# Editing a helical minibinder against FixJ

How can a small protein grip a surface where exposed nonpolar side chains lie among charged ones? This site on the transcriptional regulatory protein FixJ posed that problem, offering methionine and phenylalanine alongside lysine and glutamate. The starting binder, 71 residues long, met it with two helices. All structures and binding effects were computed, and none was tested experimentally.

Target sequence: MTDYTVHIVDDEEPVRKSLAFMLTMNGFAVKMHQSAEAFLAFAPDVRNGVLVTDLRMPDMSGVELLRNLGDLKINIPSIVITGHGDVPMAVEAMKAGAVDFIEKPFEDTVIIEAIERASEHLVAAEADVDDANDIRARLQTLSERERQVLSAVVAGLPNKSIAYDLDISPRTVEVHRANVMAKMKAKSLPHLVRMALAGGFGPS

Starting binder, the first parent sequence: SELEKVERKIEKVEDMLKDGIELFKYWLEVYGKKASKEELERTTKMFERFLKNMNKEKKRLLRERRRIRRR

Modelled complex:
Amino acid sequence: MTDYTVHIVDDEEPVRKSLAFMLTMNGFAVKMHQSAEAFLAFAPDVRNGVLVTDLRMPDMSGVELLRNLGDLKINIPSIVITGHGDVPMAVEAMKAGAVDFIEKPFEDTVIIEAIERASEHLVAAEADVDDANDIRARLQTLSERERQVLSAVVAGLPNKSIAYDLDISPRTVEVHRANVMAKMKAKSLPHLVRMALAGGFGPS
Amino acid sequence: SELEKVERKIEKVEDMLKDGIELFKYWLEVYGKKASKEELERTTKMFERFLKNMNKEKKRLLRERRRIRRR
Repeated sequence: MTDYTVHIVDDEEPVRKSLAFMLTMNGFAVKMHQSAEAFLAFAPDVRNGVLVTDLRMPDMSGVELLRNLGDLKINIPSIVITGHGDVPMAVEAMKAGAVDFIEKPFEDTVIIEAIERASEHLVAAEADVDDANDIRARLQTLSERERQVLSAVVAGLPNKSIAYDLDISPRTVEVHRANVMAKMKAKSLPHLVRMALAGGFGPS
Repeated sequence: SELEKVERKIEKVEDMLKDGIELFKYWLEVYGKKASKEELERTTKMFERFLKNMNKEKKRLLRERRRIRRR
């Protein structure tokens, strides 16, 4: 049983249910939607989901669905399923934010592997959002000295230069760096720098 | 809460069991008579494995819920 839900959008019931059956049997949590409009109305409530949508549907196409999600700033990793000869439409879907497309007919393993790859965007995107909020909160716990040391570290200064600039000993710089590492839960200096930049900290 | 998280997982497993059974019934109705012997066997085995796995997870979660309720 996956931690995320696969949302299937397809207007053809036998196709929709066949895909839902195969994915459910392979341990995916699945939710079916009969149209792009139905999914779009539900989309603000989606948490931790992957979208699998057909491209050609009545009224609202898969490309139009993706554009509307983008306009609403709803970031759901999305896979489009294309029919034969729909490469230009599949390219438009990619431009609209799809992370992959799959041409019919396809083996079960192709769609399963695509869903698993798309789910990696959930971990990265969800982690990035949570990490950014967590990072900003952690940055707020730093003392003024710790912030000065972090700013110098992000600027690439060695400990001796930091010590000179801040008029403190190199040992004191090392203590502040250790405290910054601990408060930021950084595993390494490169990790600390990436987190500081992601949280909006840096030379400005 | 910890209890609410376990209860949501139990509900999810129960929903997946219900949905999986309904989807297998649909598959049998629409494709079962025209499926090859090999397809039917493969699909039935896949469904049996699904039931086994989901029921095992349900039992695990029910034990965990009991542990939390006893605290």

## Round 1: methionine in place of Lys12

With methionine in place of Lys12, in the binder's first helix, predicted affinity fell. Lysine had packed against target Met1 and hydrogen-bonded to the backbone of target Thr2. Methionine kept the packing and added target Ala29, while binder Met16 reached target Phe28, but the lost hydrogen bond probably mattered more. The edit was dropped.

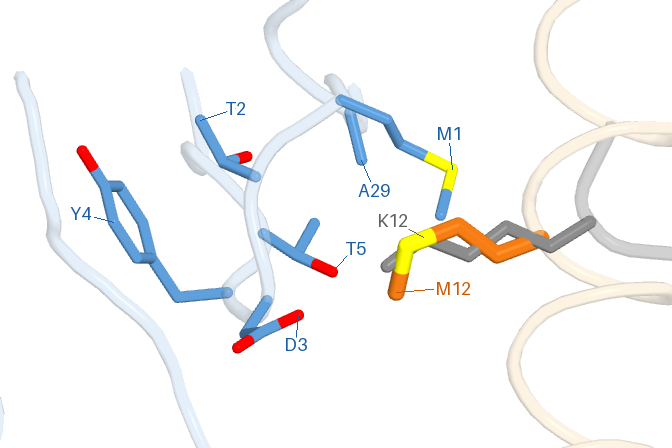
Methionine (orange) in place of Lys12 (gray), with target residues including Met1, Thr2 and Ala29 in blue. The close-ups each come from a single predicted structure, whose polar contacts are dashed; the text counts only contacts that most of the models share.

## Round 2: arginine in place of Lys5

Arginine in place of Lys5 left computed binding about level and was not kept. Neither positive side chain, early in the first helix, made steady contact with FixJ.

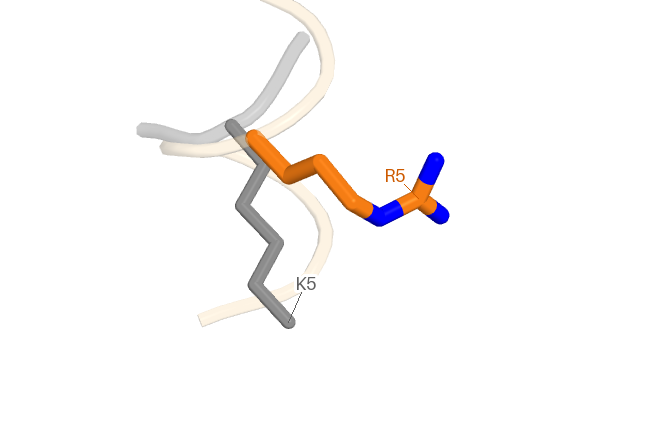
Arginine in place of Lys5, with no target residue near enough to draw.

## Round 3: methionine in place of Trp27

Methionine in place of Trp27 made little difference to predicted affinity, so the parent sequence stood. The first-helix tryptophan had rested against target Phe21. Methionine touched both Phe21 and Ser18 of the target, and binder Tyr26 gained target Glu13. A flexible chain apparently could stand in for the large ring.

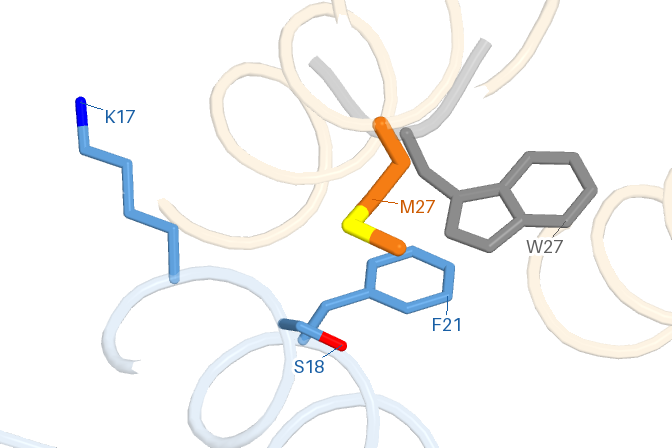
Methionine in place of Trp27, beside target Lys17, Ser18 and Phe21.

## Round 4: tyrosine in place of Thr43

Tyrosine in place of Thr43, in the second helix, came out behind in the prediction and was discarded. Both residues packed against target Phe21, so the contacts did not explain the decline.

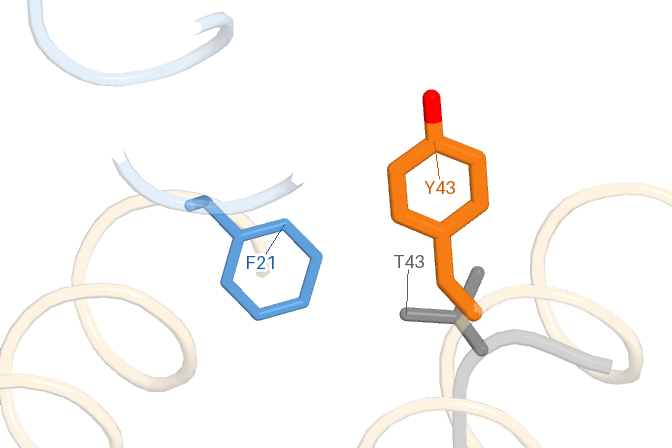
Tyrosine in place of Thr43, next to target Phe21.

## Round 5: threonine in place of Val13, glutamate in place of Lys56

With threonine in place of Val13 and glutamate in place of Lys56, computed binding went down. Valine had packed against target Met1, which the more polar threonine only grazed, although binder Tyr26 gained target Glu13. Binder position 56, in the second helix, had no lasting contact either way. Poorer packing was a plausible cause, but the edits were not separated, and neither was kept.

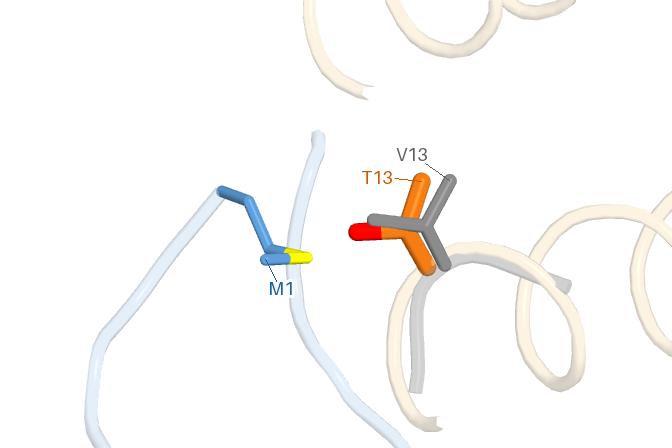
Threonine in place of Val13, near target Met1.

## Round 6: phenylalanine in place of Leu23

Phenylalanine in place of Leu23 was predicted to bind far more weakly and was rejected. The first-helix leucine had nestled among target Lys17, Ala20 and Phe21. The variant could not be placed reliably on FixJ, perhaps because a larger, rigid ring did not fit there.

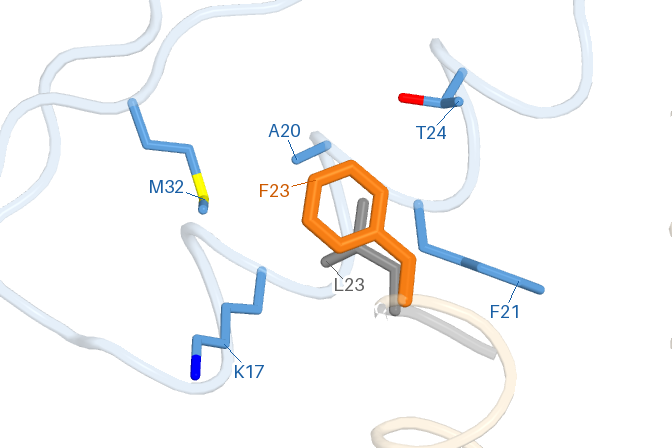
Phenylalanine in place of Leu23, with target Lys17, Ala20, Phe21, Thr24 and Met32.

## Round 7: isoleucine in place of Tyr26, methionine in place of Thr43

Isoleucine in place of Tyr26, together with methionine in place of Thr43, lowered predicted affinity. The modeled binder settled elsewhere: its position 26 traded target Pro14 and Lys17 for Pro190 and Arg194, and its position 43 traded target Phe21 for Gly156. Neither edit could be blamed individually, and both were dropped.

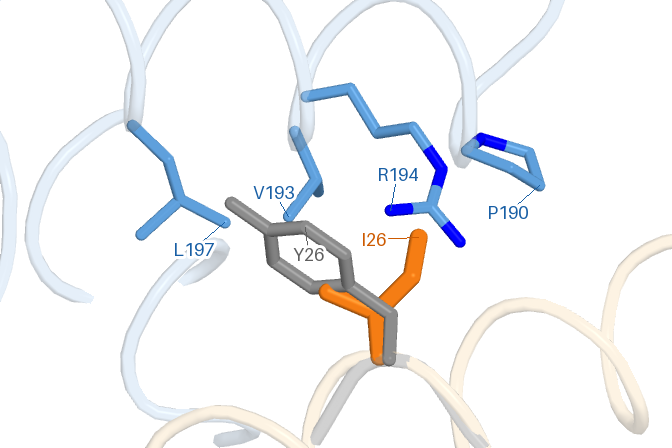
Isoleucine in place of Tyr26, with the old binder laid onto the new pose near target Pro190, Val193, Arg194 and Leu197.

## Round 8: methionine in place of Trp27, tyrosine in place of Phe47

Methionine in place of Trp27 and tyrosine in place of Phe47 came out ahead in the prediction, and both entered the parent sequence. Binder Met27 again met target Ser18 and Phe21, and binder Tyr26 reached target Glu13. In the second helix, Tyr47 lay against target Met25, as phenylalanine had. Since methionine alone had been neutral, the gain seemed to need the edit at position 47, alone or in combination, though the contacts did not show why.

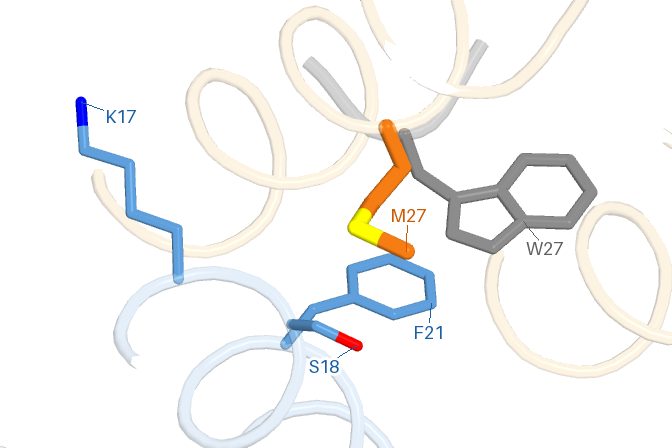
Methionine in place of Trp27, with target Lys17, Ser18 and Phe21.

## Round 9: alanine in place of Tyr47

With alanine in place of Tyr47, predicted affinity held roughly steady, and tyrosine was retained. Alanine scarcely reached target Met25. The ring's packing therefore looked dispensable, which argued against crediting the tyrosine hydroxyl for the previous gain.

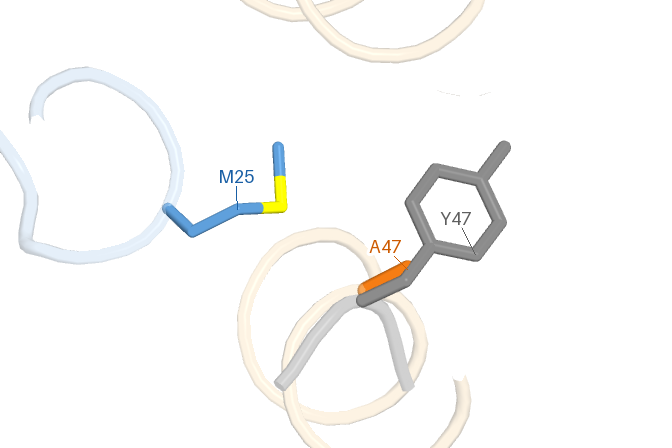
Alanine in place of Tyr47, beside target Met25.

## Round 10: leucine in place of Lys12

Leucine in place of Lys12 sent computed binding sharply down and was discarded. Contact with target Met1 survived and binder Met46 gained target Met22, but the hydrogen bond to target Thr2 vanished. As with methionine, a nonpolar side chain apparently could not make up for lysine's hydrogen-bonding amine.

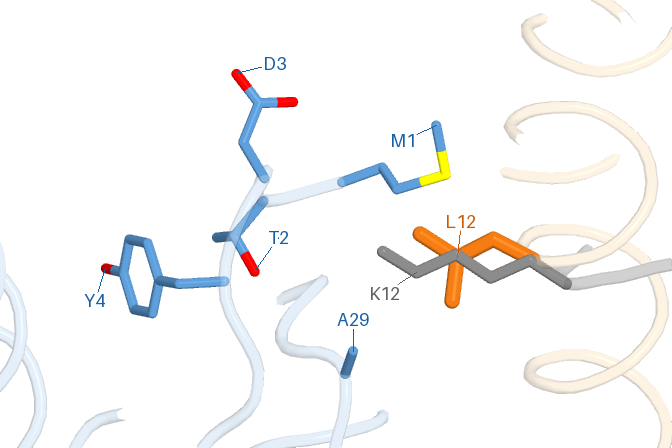
Leucine in place of Lys12, near target Met1, Thr2 and Ala29.

## Round 11: tyrosine in place of Met27

Tyrosine in place of Met27 came out far behind in the prediction, so methionine stayed. Tyrosine kept target Phe21 but not Ser18. Binder Tyr26 also lost target Glu13, and binder Tyr31 lost its hydrogen bond to the backbone of target Pro14. Because the larger tryptophan had been tolerated, disturbed neighboring contacts seemed a likelier cause than bulk alone.

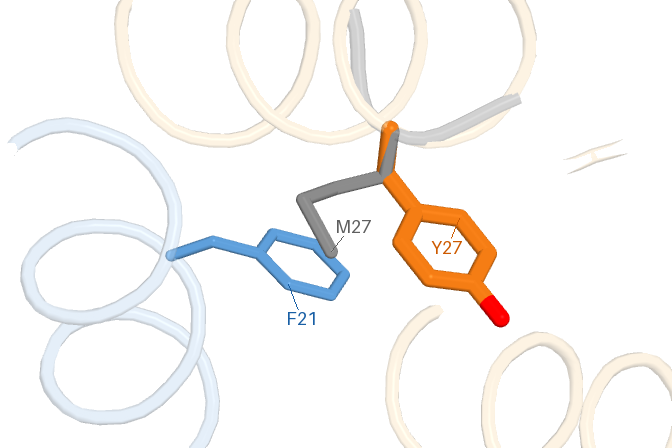
Tyrosine in place of Met27 beside target Phe21, with the old binder laid onto the new pose.

## Round 12: lysine in place of Tyr26

With lysine in place of Tyr26, predicted affinity fell steeply, and the edit was rejected. The first-helix ring had covered target Glu13, Pro14 and Lys17. Lysine instead brought a positive charge close to that same Lys17, suggesting repulsion. Binder Met16 lost target Ala29, binder Leu23 exchanged target Lys17 for Thr24, and the hydrogen bond from binder Tyr31 disappeared, although binder Met46 gained target Met22.

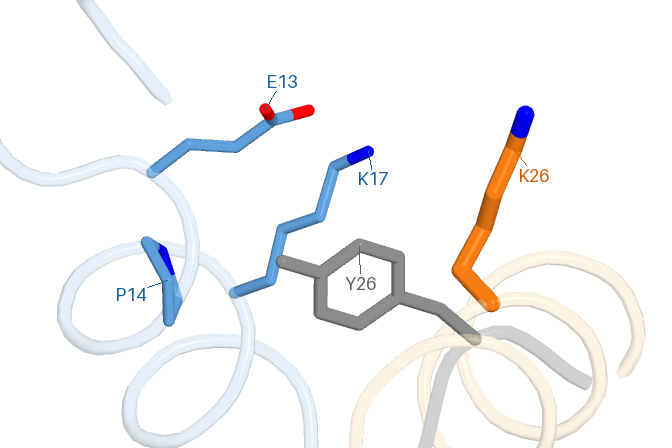
Lysine in place of Tyr26, facing target Glu13, Pro14 and Lys17.

## Round 13: leucine in place of Phe50

Leucine in place of Phe50 was predicted to bind much more weakly and was dropped. The second-helix phenylalanine had lain across target Thr24 and Met25. With leucine, no dependable binding arrangement emerged, suggesting that the broad ring helped seat the binder.

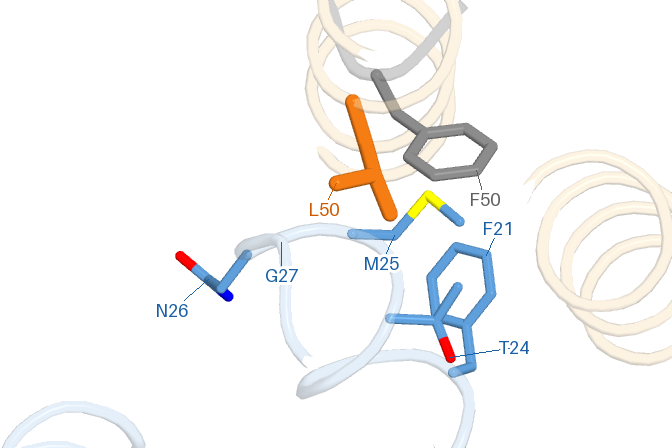
Leucine in place of Phe50, with the variant laid onto the earlier pose near target Phe21, Thr24 and Met25.

## Round 14: leucine in place of Lys9

With leucine in place of Lys9, computed binding went up, and the edit joined the parent sequence. Both residues only brushed target Met1, and binder Tyr26 lost target Glu13, so the contacts offered no explanation. Leucine may have steadied the first helix.

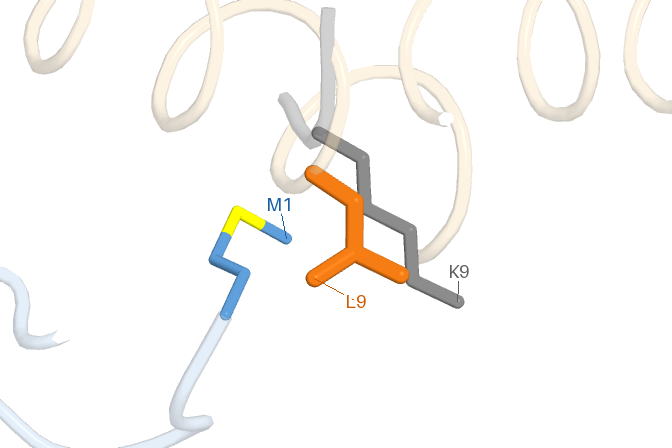
Leucine in place of Lys9, near target Met1.

## Round 15: tryptophan in place of Tyr26, tyrosine in place of Phe50

Tryptophan in place of Tyr26 and tyrosine in place of Phe50 together came out far behind in the prediction, and neither was kept. Binder position 26 still met target Pro14 and Lys17, and position 50 still met target Thr24 and Met25. These unchanged partners revealed neither the cause nor which edit was responsible.

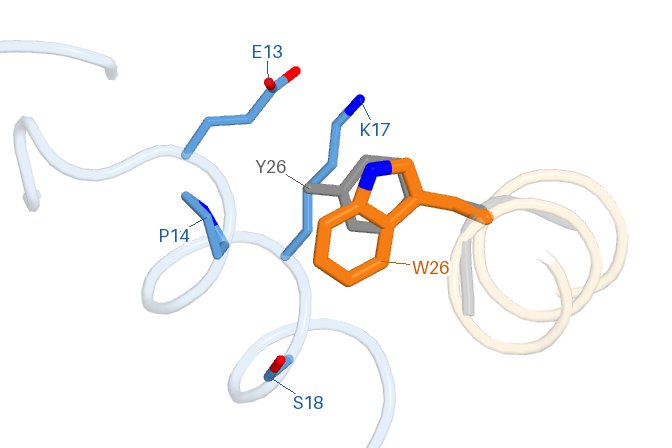
Tryptophan in place of Tyr26, with target Glu13, Pro14, Lys17 and Ser18.

## Round 16: leucine in place of Asp19

Leucine in place of Asp19 was predicted to bind more tightly and was carried forward. The first-helix aspartate had hardly reached target Val30, whereas leucine packed against it, and binder Tyr26 regained target Glu13. A hydrocarbon chain probably suited the valine better than a carboxylate, which is costly to remove from water.

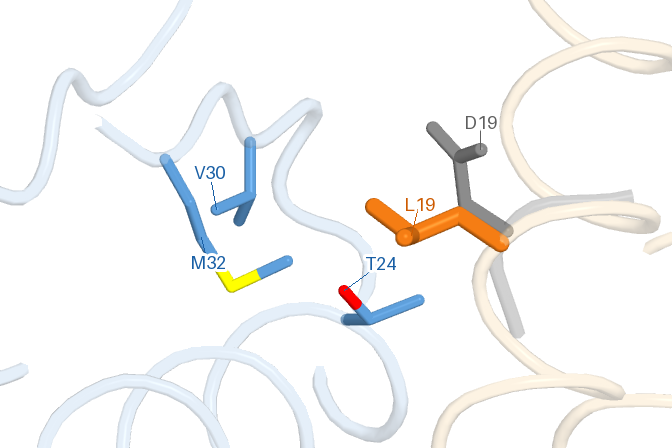
Leucine in place of Asp19, beside target Thr24, Val30 and Met32.

## The final design

The best design combined leucine in place of both Lys9 and Asp19, methionine in place of Trp27 and tyrosine in place of Phe47. It came out far ahead of the start in the prediction, with a confidently modeled interface.

Final sequence: SELEKVERLIEKVEDMLKLGIELFKYMLEVYGKKASKEELERTTKMYERFLKNMNKEKKRLLRERRRIRRR

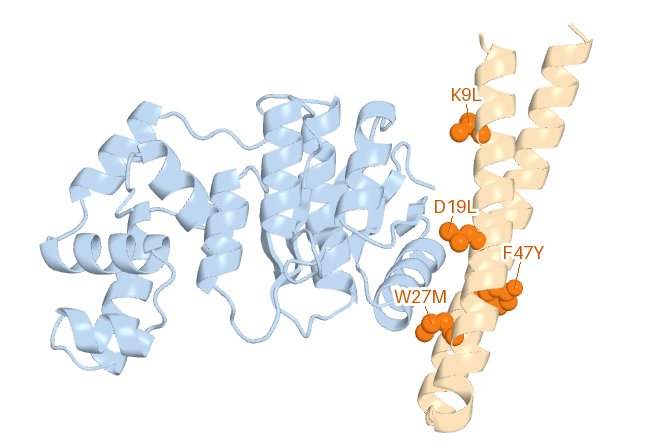
The final complex, with FixJ pale blue, the binder pale orange and side chains that differ from the start as orange spheres.

## What FixJ wanted from a binder

The predictions favored close packing along the target helix bearing Phe21 and Met25. Binder Leu23, Tyr26 and Phe50 appeared central, supplying a branched nonpolar chain, an uncharged ring beside target Lys17 and a broad aromatic face. Binder Phe24, Thr43 and Met46 completed this surface, and Tyr31 added a hydrogen bond to the target backbone. Binder position 27 accepted methionine or tryptophan, while position 47 needed no ring.

Farther along the binder, the predictions favored leucine at position 19 against target Val30, leucine at 9 for unclear reasons, and a hydrogen-bonding lysine at 12, with nonpolar Val13 and Met16 against target Met1.

They disfavored nonpolar replacements at binder position 12, phenylalanine at 23, positive charge at 26, tyrosine at 27 or 43, and leucine at 50. Side-chain shape and well-placed hydrogen bonds seemed to matter alongside hydrophobicity.